Improving a minibinder against Bola-like protein

The target is Bola-like protein: MSARTDAEAEQNQITSGVTPDTLTSSLKEKLEATHVEIMDLSGGCGQMYEAIIVSPQFAKKTTLARHRLVNAALKQEIAAIHAWTPKCHTPEEWEKKKAAS

The starting binder is: SDAAELERLQSDVFQQLTSPKEQQELFDLVDDAEERGLSLAESAVRFGRFVRRHARRLSRRLRRRVRRFVRRARRRANQ

Folding the sequences together gives this model.
Amino acid sequence: MSARTDAEAEQNQITSGVTPDTLTSSLKEKLEATHVEIMDLSGGCGQMYEAIIVSPQFAKKTTLARHRLVNAALKQEIAAIHAWTPKCHTPEEWEKKKAAS
Amino acid sequence: SDAAELERLQSDVFQQLTSPKEQQELFDLVDDAEERGLSLAESAVRFGRFVRRHARRLSRRLRRRVRRFVRRARRRANQ
Repeated sequence: MSARTDAEAEQNQITSGVTPDTLTSSLKEKLEATHVEIMDLSGGCGQMYEAIIVSPQFAKKTTLARHRLVNAALKQEIAAIHAWTPKCHTPEEWEKKKAAS
Repeated sequence: SDAAELERLQSDVFQQLTSPKEQQELFDLVDDAEERGLSLAESAVRFGRFVRRHARRLSRRLRRRVRRFVRRARRRANQ
């Protein structure tokens, strides 16, 4: 009883499980992202994220359609956080941006 | 076209909404309008109402752009 209760308490404290690594893994798996940068804007508290997401699946899509695709893929993860700001690029757009910098 | 302008305004509003819940509300609004086959004017009016509900998240300039667009879309529907 006690050992199980302690494990349940620890599980409840970490149940969201959202980290830069989990977000990156989901984006690579679900959107075929070729490059992902995750920035925790909440000082490491895991509540506010900005993301650069590069995926061939964004080709020929409007900005709104790209955001829809991202939020659909990450529905469970972003429901657990306070703020989410995706920035979506195709591989071609991203290569052009890197060359200009 | 007015449909392309509506989508552009919706995209600009999305960029200023950082809350995933509010972002989903915007997507639900767009999806419901499409599912119901609403006219551009009807969709614009509902979008304007959404923008007013979330005004504290949105810049004054963007809210003014939306308001102007909604008025124009309604006038064209009445012609």

All structures and binding effects described here are computed predictions, not measurements.

Round 1 changes binder Pro20, in helix 2, to Tyr and is predicted to destabilize the complex. Proline rests against target Ile78 and Ala83, whereas tyrosine keeps Ile78 and trades Ala83 for Ala79. The compact proline ring probably fits this spot better. The starting sequence remains the working design.

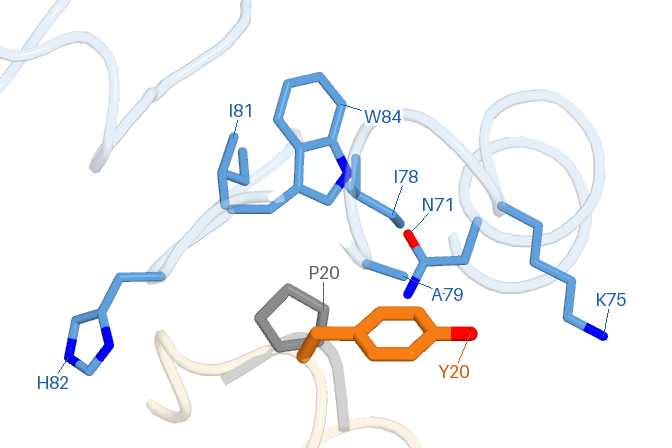
Pro20 to Tyr near target Ile78 and Ala79, with the old side chain gray, the new one orange and target residues blue. Only one of the repeated predictions is pictured each time, with dashes for its possible hydrogen bonds; the text follows the consensus of the predictions, so the two can differ.

Round 2, binder Phe27 to Trp in helix 2, brings a large predicted loss. Phenylalanine lies against Leu64, His67, Arg68 and Asn71 on a target helix. With tryptophan the binder cannot be placed reliably, which suggests that the double ring is too bulky for this site.

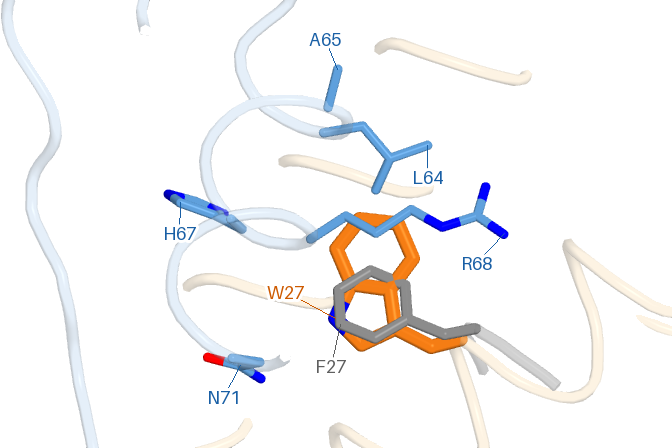
Phe27 to Trp beside target Leu64, His67, Arg68 and Asn71.

Round 3 combines binder Gln10 to Phe, Gln23 to Asn and Asp31 to Lys, and is far inferior by the score. Gln10 only grazes target Leu64, but Gln23 hydrogen-bonds to target Asn71 and the Trp84 backbone, and Asp31 forms a salt bridge with target Arg68. The variant has no dependable bound structure. A shorter amide may fall short of its partners and lysine may repel arginine, though neither effect is isolated.

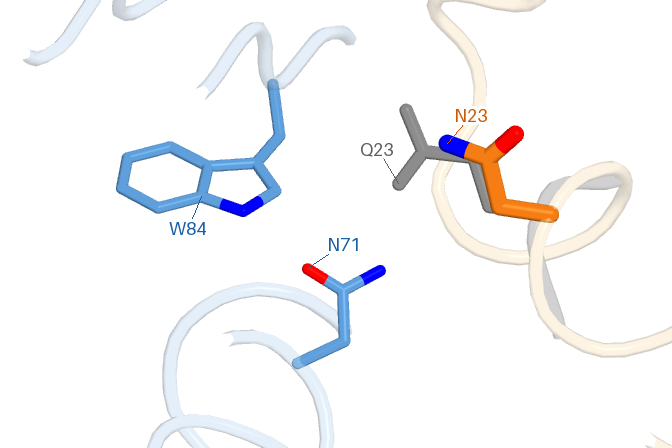
Gln23 to Asn, overlaid on the earlier design's pose, with target Asn71 and Trp84.

In round 4, binder Phe27 to Trp with Asp31 to Gln is predicted to destabilize the complex greatly. The binding geometry is again uncertain. Neutral glutamine cannot keep the salt bridge to target Arg68, but tryptophan alone already does comparable harm, so the value of the charge is unresolved.

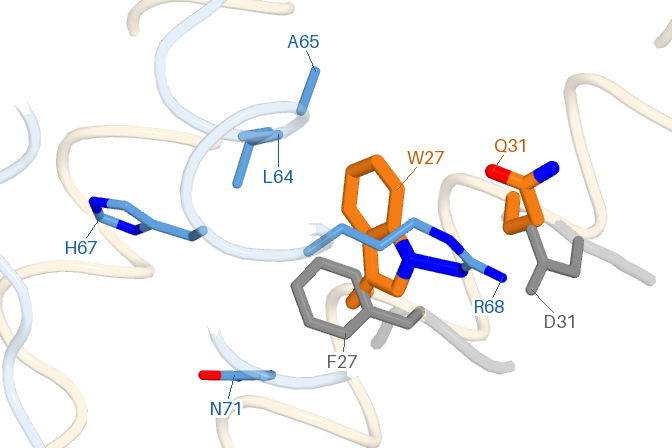
Phe27 to Trp and Asp31 to Gln near target Leu64 and Arg68.

Round 5 changes binder Ser19 to Arg and Gln23 to Met, for a large predicted loss. Ser19, in the loop between helices 1 and 2, only brushes target His82. No trustworthy arrangement emerges for the variant, possibly because methionine lacks the amide that links target Asn71 and Trp84.

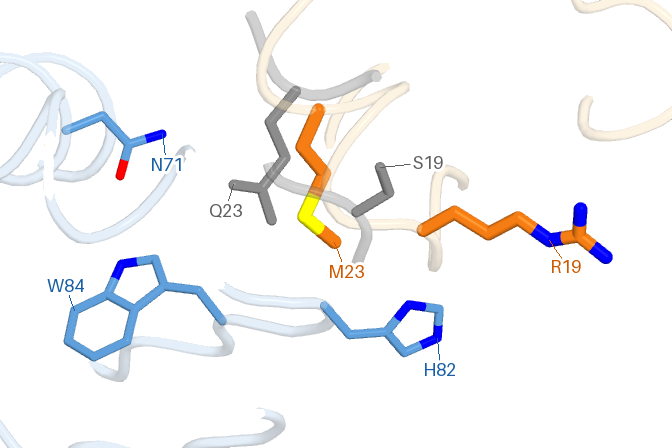
Ser19 to Arg and Gln23 to Met with target Asn71, His82 and Trp84.

Binder Gln23 to Ile and Phe27 to Lys, in round 6, prove far inferior by the score. The pair removes both the amide that bonds to target Asn71 and Trp84 and the ring that covers the target helix. Either could explain why the model finds no convincing way to dock it.

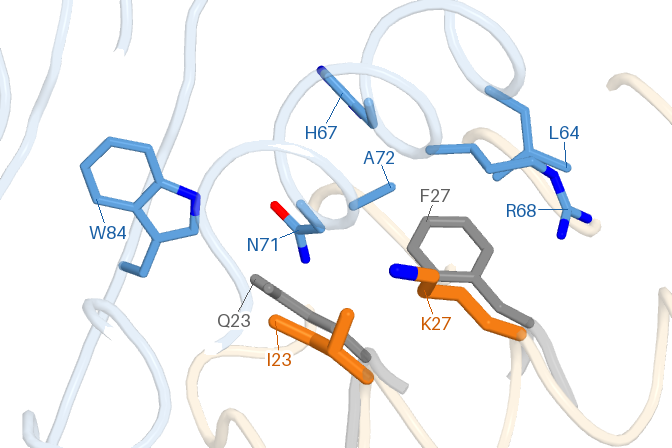
Gln23 to Ile and Phe27 to Lys, overlaid on the earlier design's pose, with target His67, Asn71 and Trp84.

Round 7 changes binder Gln15 to Met and Ser19 to His, and is predicted to stabilize the complex. Both original residues make only glancing contact. Methionine, in helix 1, now settles against target His67, while histidine hydrogen-bonds from the loop to the backbone of target His82. Either new contact may be responsible, and both changes enter the working design.

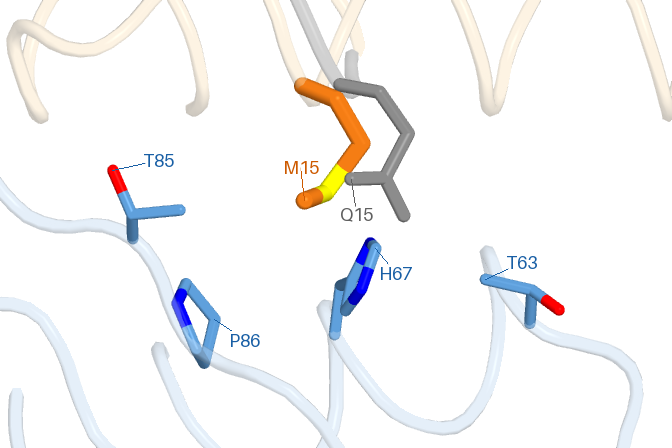
Gln15 to Met with target Thr63, His67, Thr85 and Pro86.

Round 8 pairs binder Phe14 to Ser with Pro20 to Arg, and the predicted loss is large. Phe14, in helix 1, contacts target Leu64, His67 and Pro86, whereas serine offers only a hydrogen bond to His67. Arginine adds bonds to the target backbone at Ile78 and Ile81. These polar contacts apparently cannot make up for the lost nonpolar surface or the rigidity of proline.

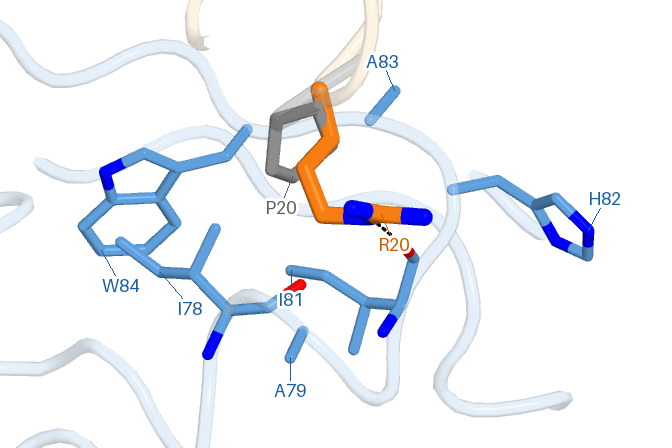
Pro20 to Arg near target Ile78, Ala79, Ile81 and His82.

In round 9, binder Gln23 to Val is predicted to destabilize the complex severely. Valine hardly reaches target Asn71 and makes neither of glutamine's hydrogen bonds. The backbone bond between binder Thr18 and target Trp84 also disappears, as does the contact of binder Phe14 with target Pro86. Gln23 thus seems to hold neighboring parts of the interface in register.

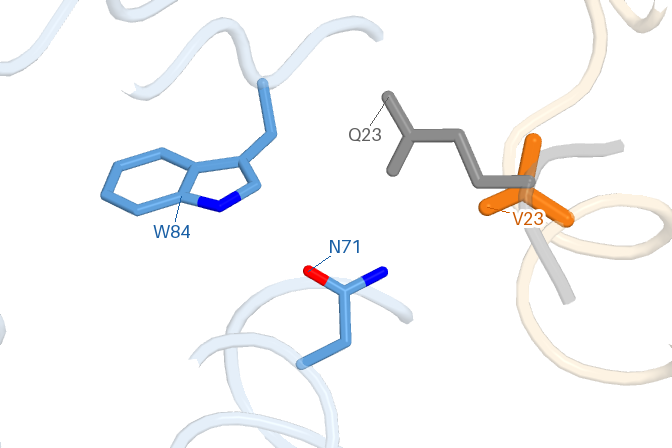
Gln23 to Val with target Asn71 and Trp84.

Round 10, binder Glu7 to Trp in helix 1, is far inferior by the score. Glutamate hydrogen-bonds to target Thr62 and the Leu64 backbone, while tryptophan merely leans on Thr62. A target helix begins here, and the exposed backbone NH groups at a helix start probably favor a carboxylate over an aromatic ring.

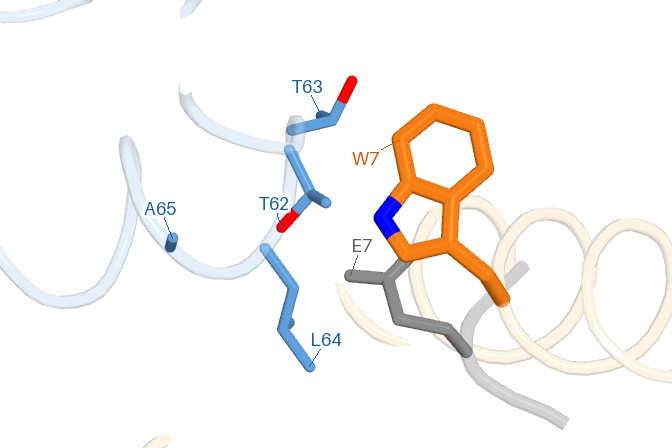
Glu7 to Trp beside target Thr62, Thr63 and Leu64.

Round 11 changes binder Glu7 to Phe, Met15 to Ile and Thr18 to Leu, giving a large predicted loss. The original residues touch target Thr62, His67 and Ala83, respectively, and the variant's position cannot be established. Losing the carboxylate is a plausible cause, as in round 10, but the other changes may contribute.

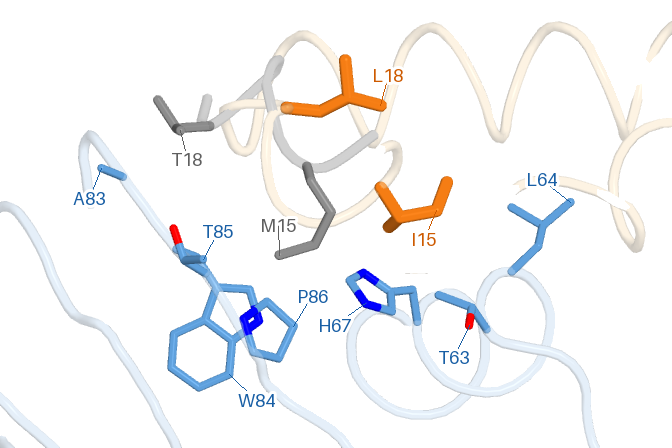
Met15 to Ile and Thr18 to Leu near target His67, Ala83 and Trp84.

In round 12, binder Phe14 to Met, Phe27 to Tyr and Val30 to Tyr are together predicted to destabilize the complex greatly. Met14 keeps target Leu64 and His67 but gives up Pro86. Tyr27 hydrogen-bonds to target His67 and the nearby backbone, and Tyr30 presses on target Arg68, which valine only skimmed. The added contacts do not explain the result, although crowding along helix 2 might.

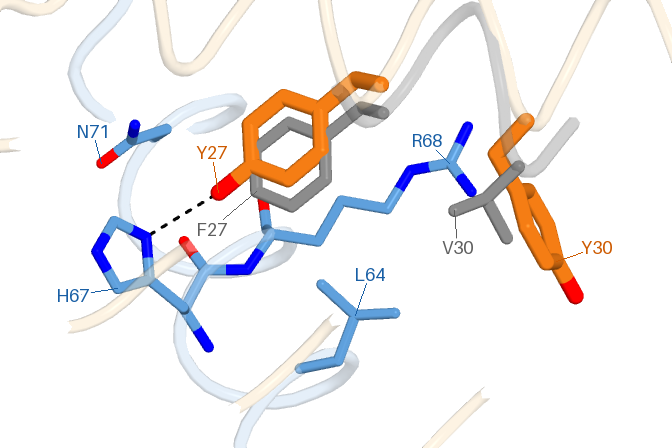
Phe27 to Tyr and Val30 to Tyr with target Leu64, His67 and Arg68.

Round 13, binder Thr18 to Lys in the loop, is superior by the score. The backbone hydrogen bond to target Trp84 persists, the contact with target Ala83 goes, and binder Phe14 shifts from target Leu64 to Asn71. These contacts offer no clear reason for the improvement. Lys18 joins the working design.

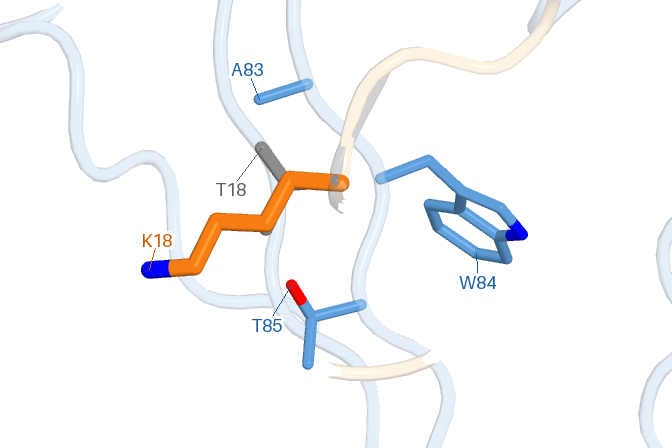
Thr18 to Lys alongside target Ala83, Trp84 and Thr85.

Round 14 changes binder Lys18 to Pro and Val66 to Ile, for a predicted loss. Proline keeps the backbone bond to target Trp84, but binder Phe14 loses target Asn71. Position 66, in helix 4, has no lasting target contact with either residue. Proline may constrain the loop unfavorably, though an effect of isoleucine on the fold cannot be excluded.

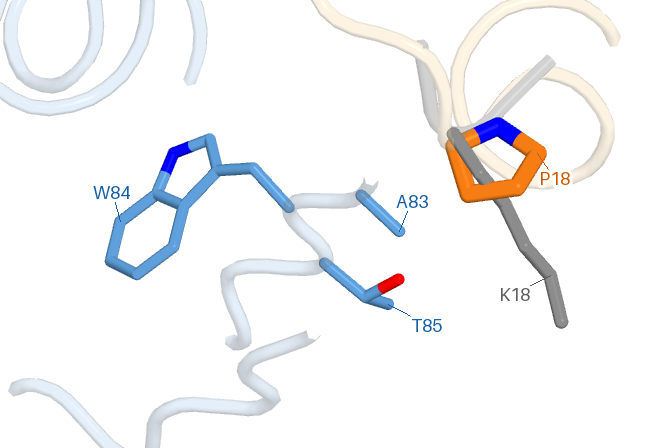
Lys18 to Pro alongside target Ala83, Trp84 and Thr85.

In round 15, binder Ser11 to Glu with Phe14 to Val leaves predicted stability about the same. Serine, in helix 1, touches target Thr63, and glutamate adds contact with Leu64 and a bond to its backbone. Valine sits against target Leu64 and His67, giving up Asn71 and Pro86, while binder Met15 loses target His67 and Thr85. The effects may cancel, and the working design is unchanged.

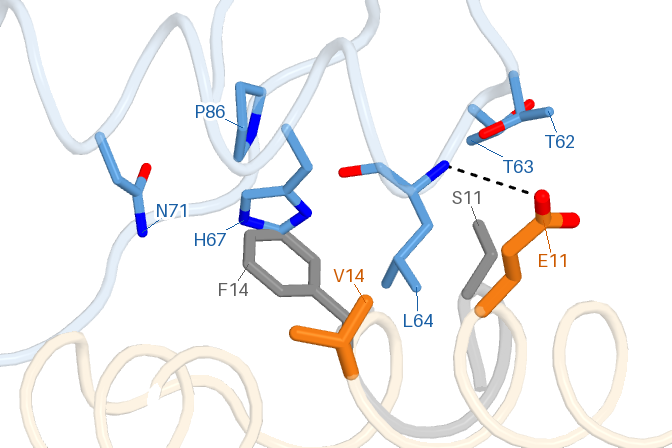
Ser11 to Glu and Phe14 to Val with target Thr63, Leu64 and His67.

Round 16 changes binder Ser11 to Asp, Phe14 to Val and Arg57 to Ser, and yields a predicted gain. Aspartate hydrogen-bonds to the backbone of both target Thr63 and Leu64, and valine again meets Leu64 and His67. Binder Gln23 gains a bond to target His67, while binder Glu7 lets go of target Thr62. Comparison with round 15 suggests that the shorter carboxylate caps the target helix better. However, Ser57 in helix 3 also differs and could contribute despite making no steady target contact. All three changes are carried forward.

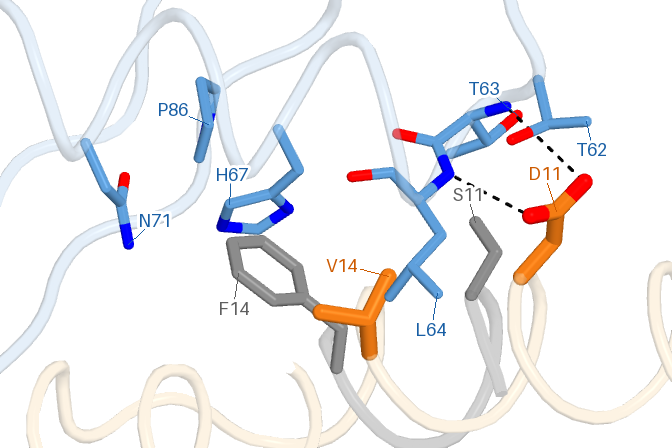
Ser11 to Asp and Phe14 to Val with target Thr63, Leu64 and His67.

Round 17, binder Phe27 to Tyr, is far inferior by the score. The ring keeps its neighbors and adds hydrogen bonds to target Asn71 and the His67 backbone. Its own backbone bond to target Arg68 is lost, however, and binder Gln23 parts from His67. Accommodating the hydroxyl appears to disturb the surrounding polar network.

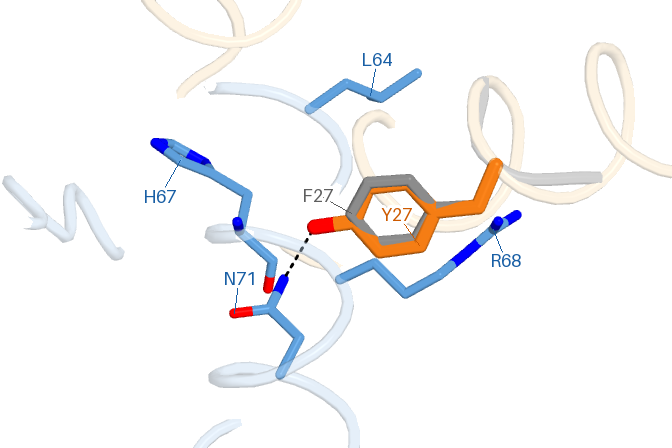
Phe27 to Tyr among target Leu64, His67, Arg68 and Asn71.

Round 18 combines binder His19 to Ser, Pro20 to Phe and Leu26 to Tyr, and is predicted to destabilize the complex sharply. Serine forfeits the bond to the target His82 backbone, phenylalanine exchanges target Trp84 for Ala79, and tyrosine touches target Leu64 as leucine did. Binder Gln23 also loses target His67. The causes cannot be separated, but the shift toward Ala79 recalls round 1.

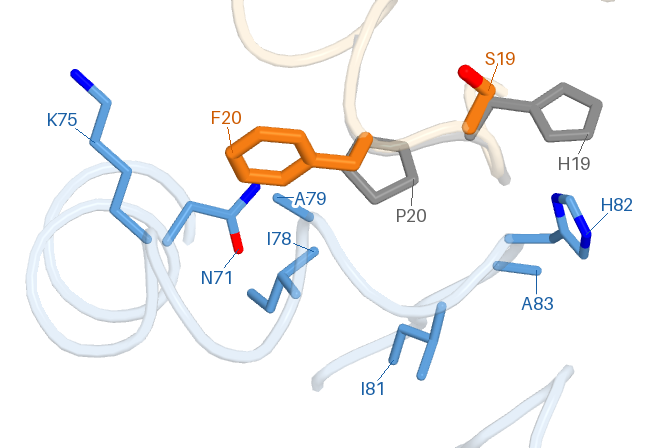
His19 to Ser and Pro20 to Phe near target Ile78, Ala79 and His82.

Round 19 changes binder Phe27 to Ala, with a large predicted loss. Alanine reaches only target Arg68, giving up Leu64, His67 and Asn71, and binder Gln23 again separates from His67. Together with the tryptophan and tyrosine results, this suggests a site closely matched to a plain phenyl ring.

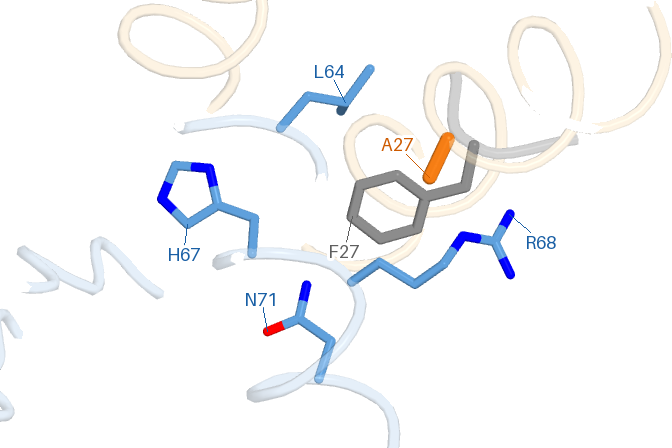
Phe27 to Ala among target Leu64, His67, Arg68 and Asn71.

The best design is the working design from round 16, which is far superior to the start by the score. It carries Ser11 to Asp, Phe14 to Val, Gln15 to Met, Thr18 to Lys, Ser19 to His and Arg57 to Ser, and its interface is predicted with confidence.

Its sequence is: SDAAELERLQDDVVMQLKHPKEQQELFDLVDDAEERGLSLAESAVRFGRFVRRHARSLSRRLRRRVRRFVRRARRRANQ

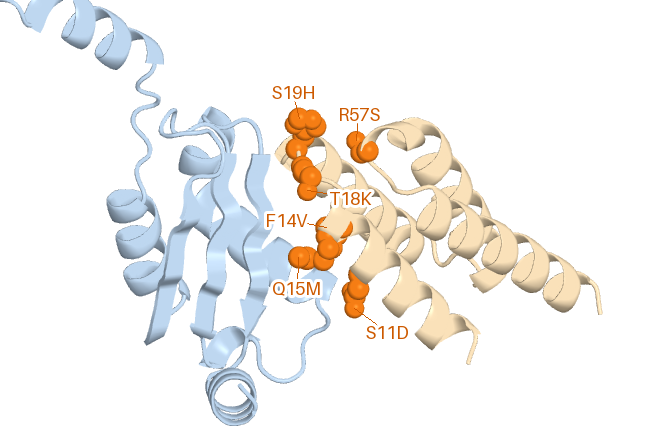
The final complex, with the target pale blue, the binder pale orange and side chains that differ from the start as orange spheres.

The predictions favor a binder centered on Phe27 and Gln23: a phenyl ring against target Leu64, His67, Arg68 and Asn71, and a long amide linking target His67, Asn71 and the Trp84 backbone. Around them, nonpolar binder residues 14, 26 and 30 cover target Leu64, Met15 meets target Thr63, and Asp31 pairs with target Arg68. They also favor a carboxylate at the start of the target helix, supplied first by binder Glu7 and finally by Asp11. The binder loop is best served by Lys18 and His19, bonded to the target backbone at Trp84 and His82, followed by a compact Pro20 against target Ile78. The predictions argue against enlarging, shrinking or hydroxylating binder residue 27, replacing Gln23, or adding bulk at position 20. Extra hydrogen bonds are not expected to help when they displace these central contacts.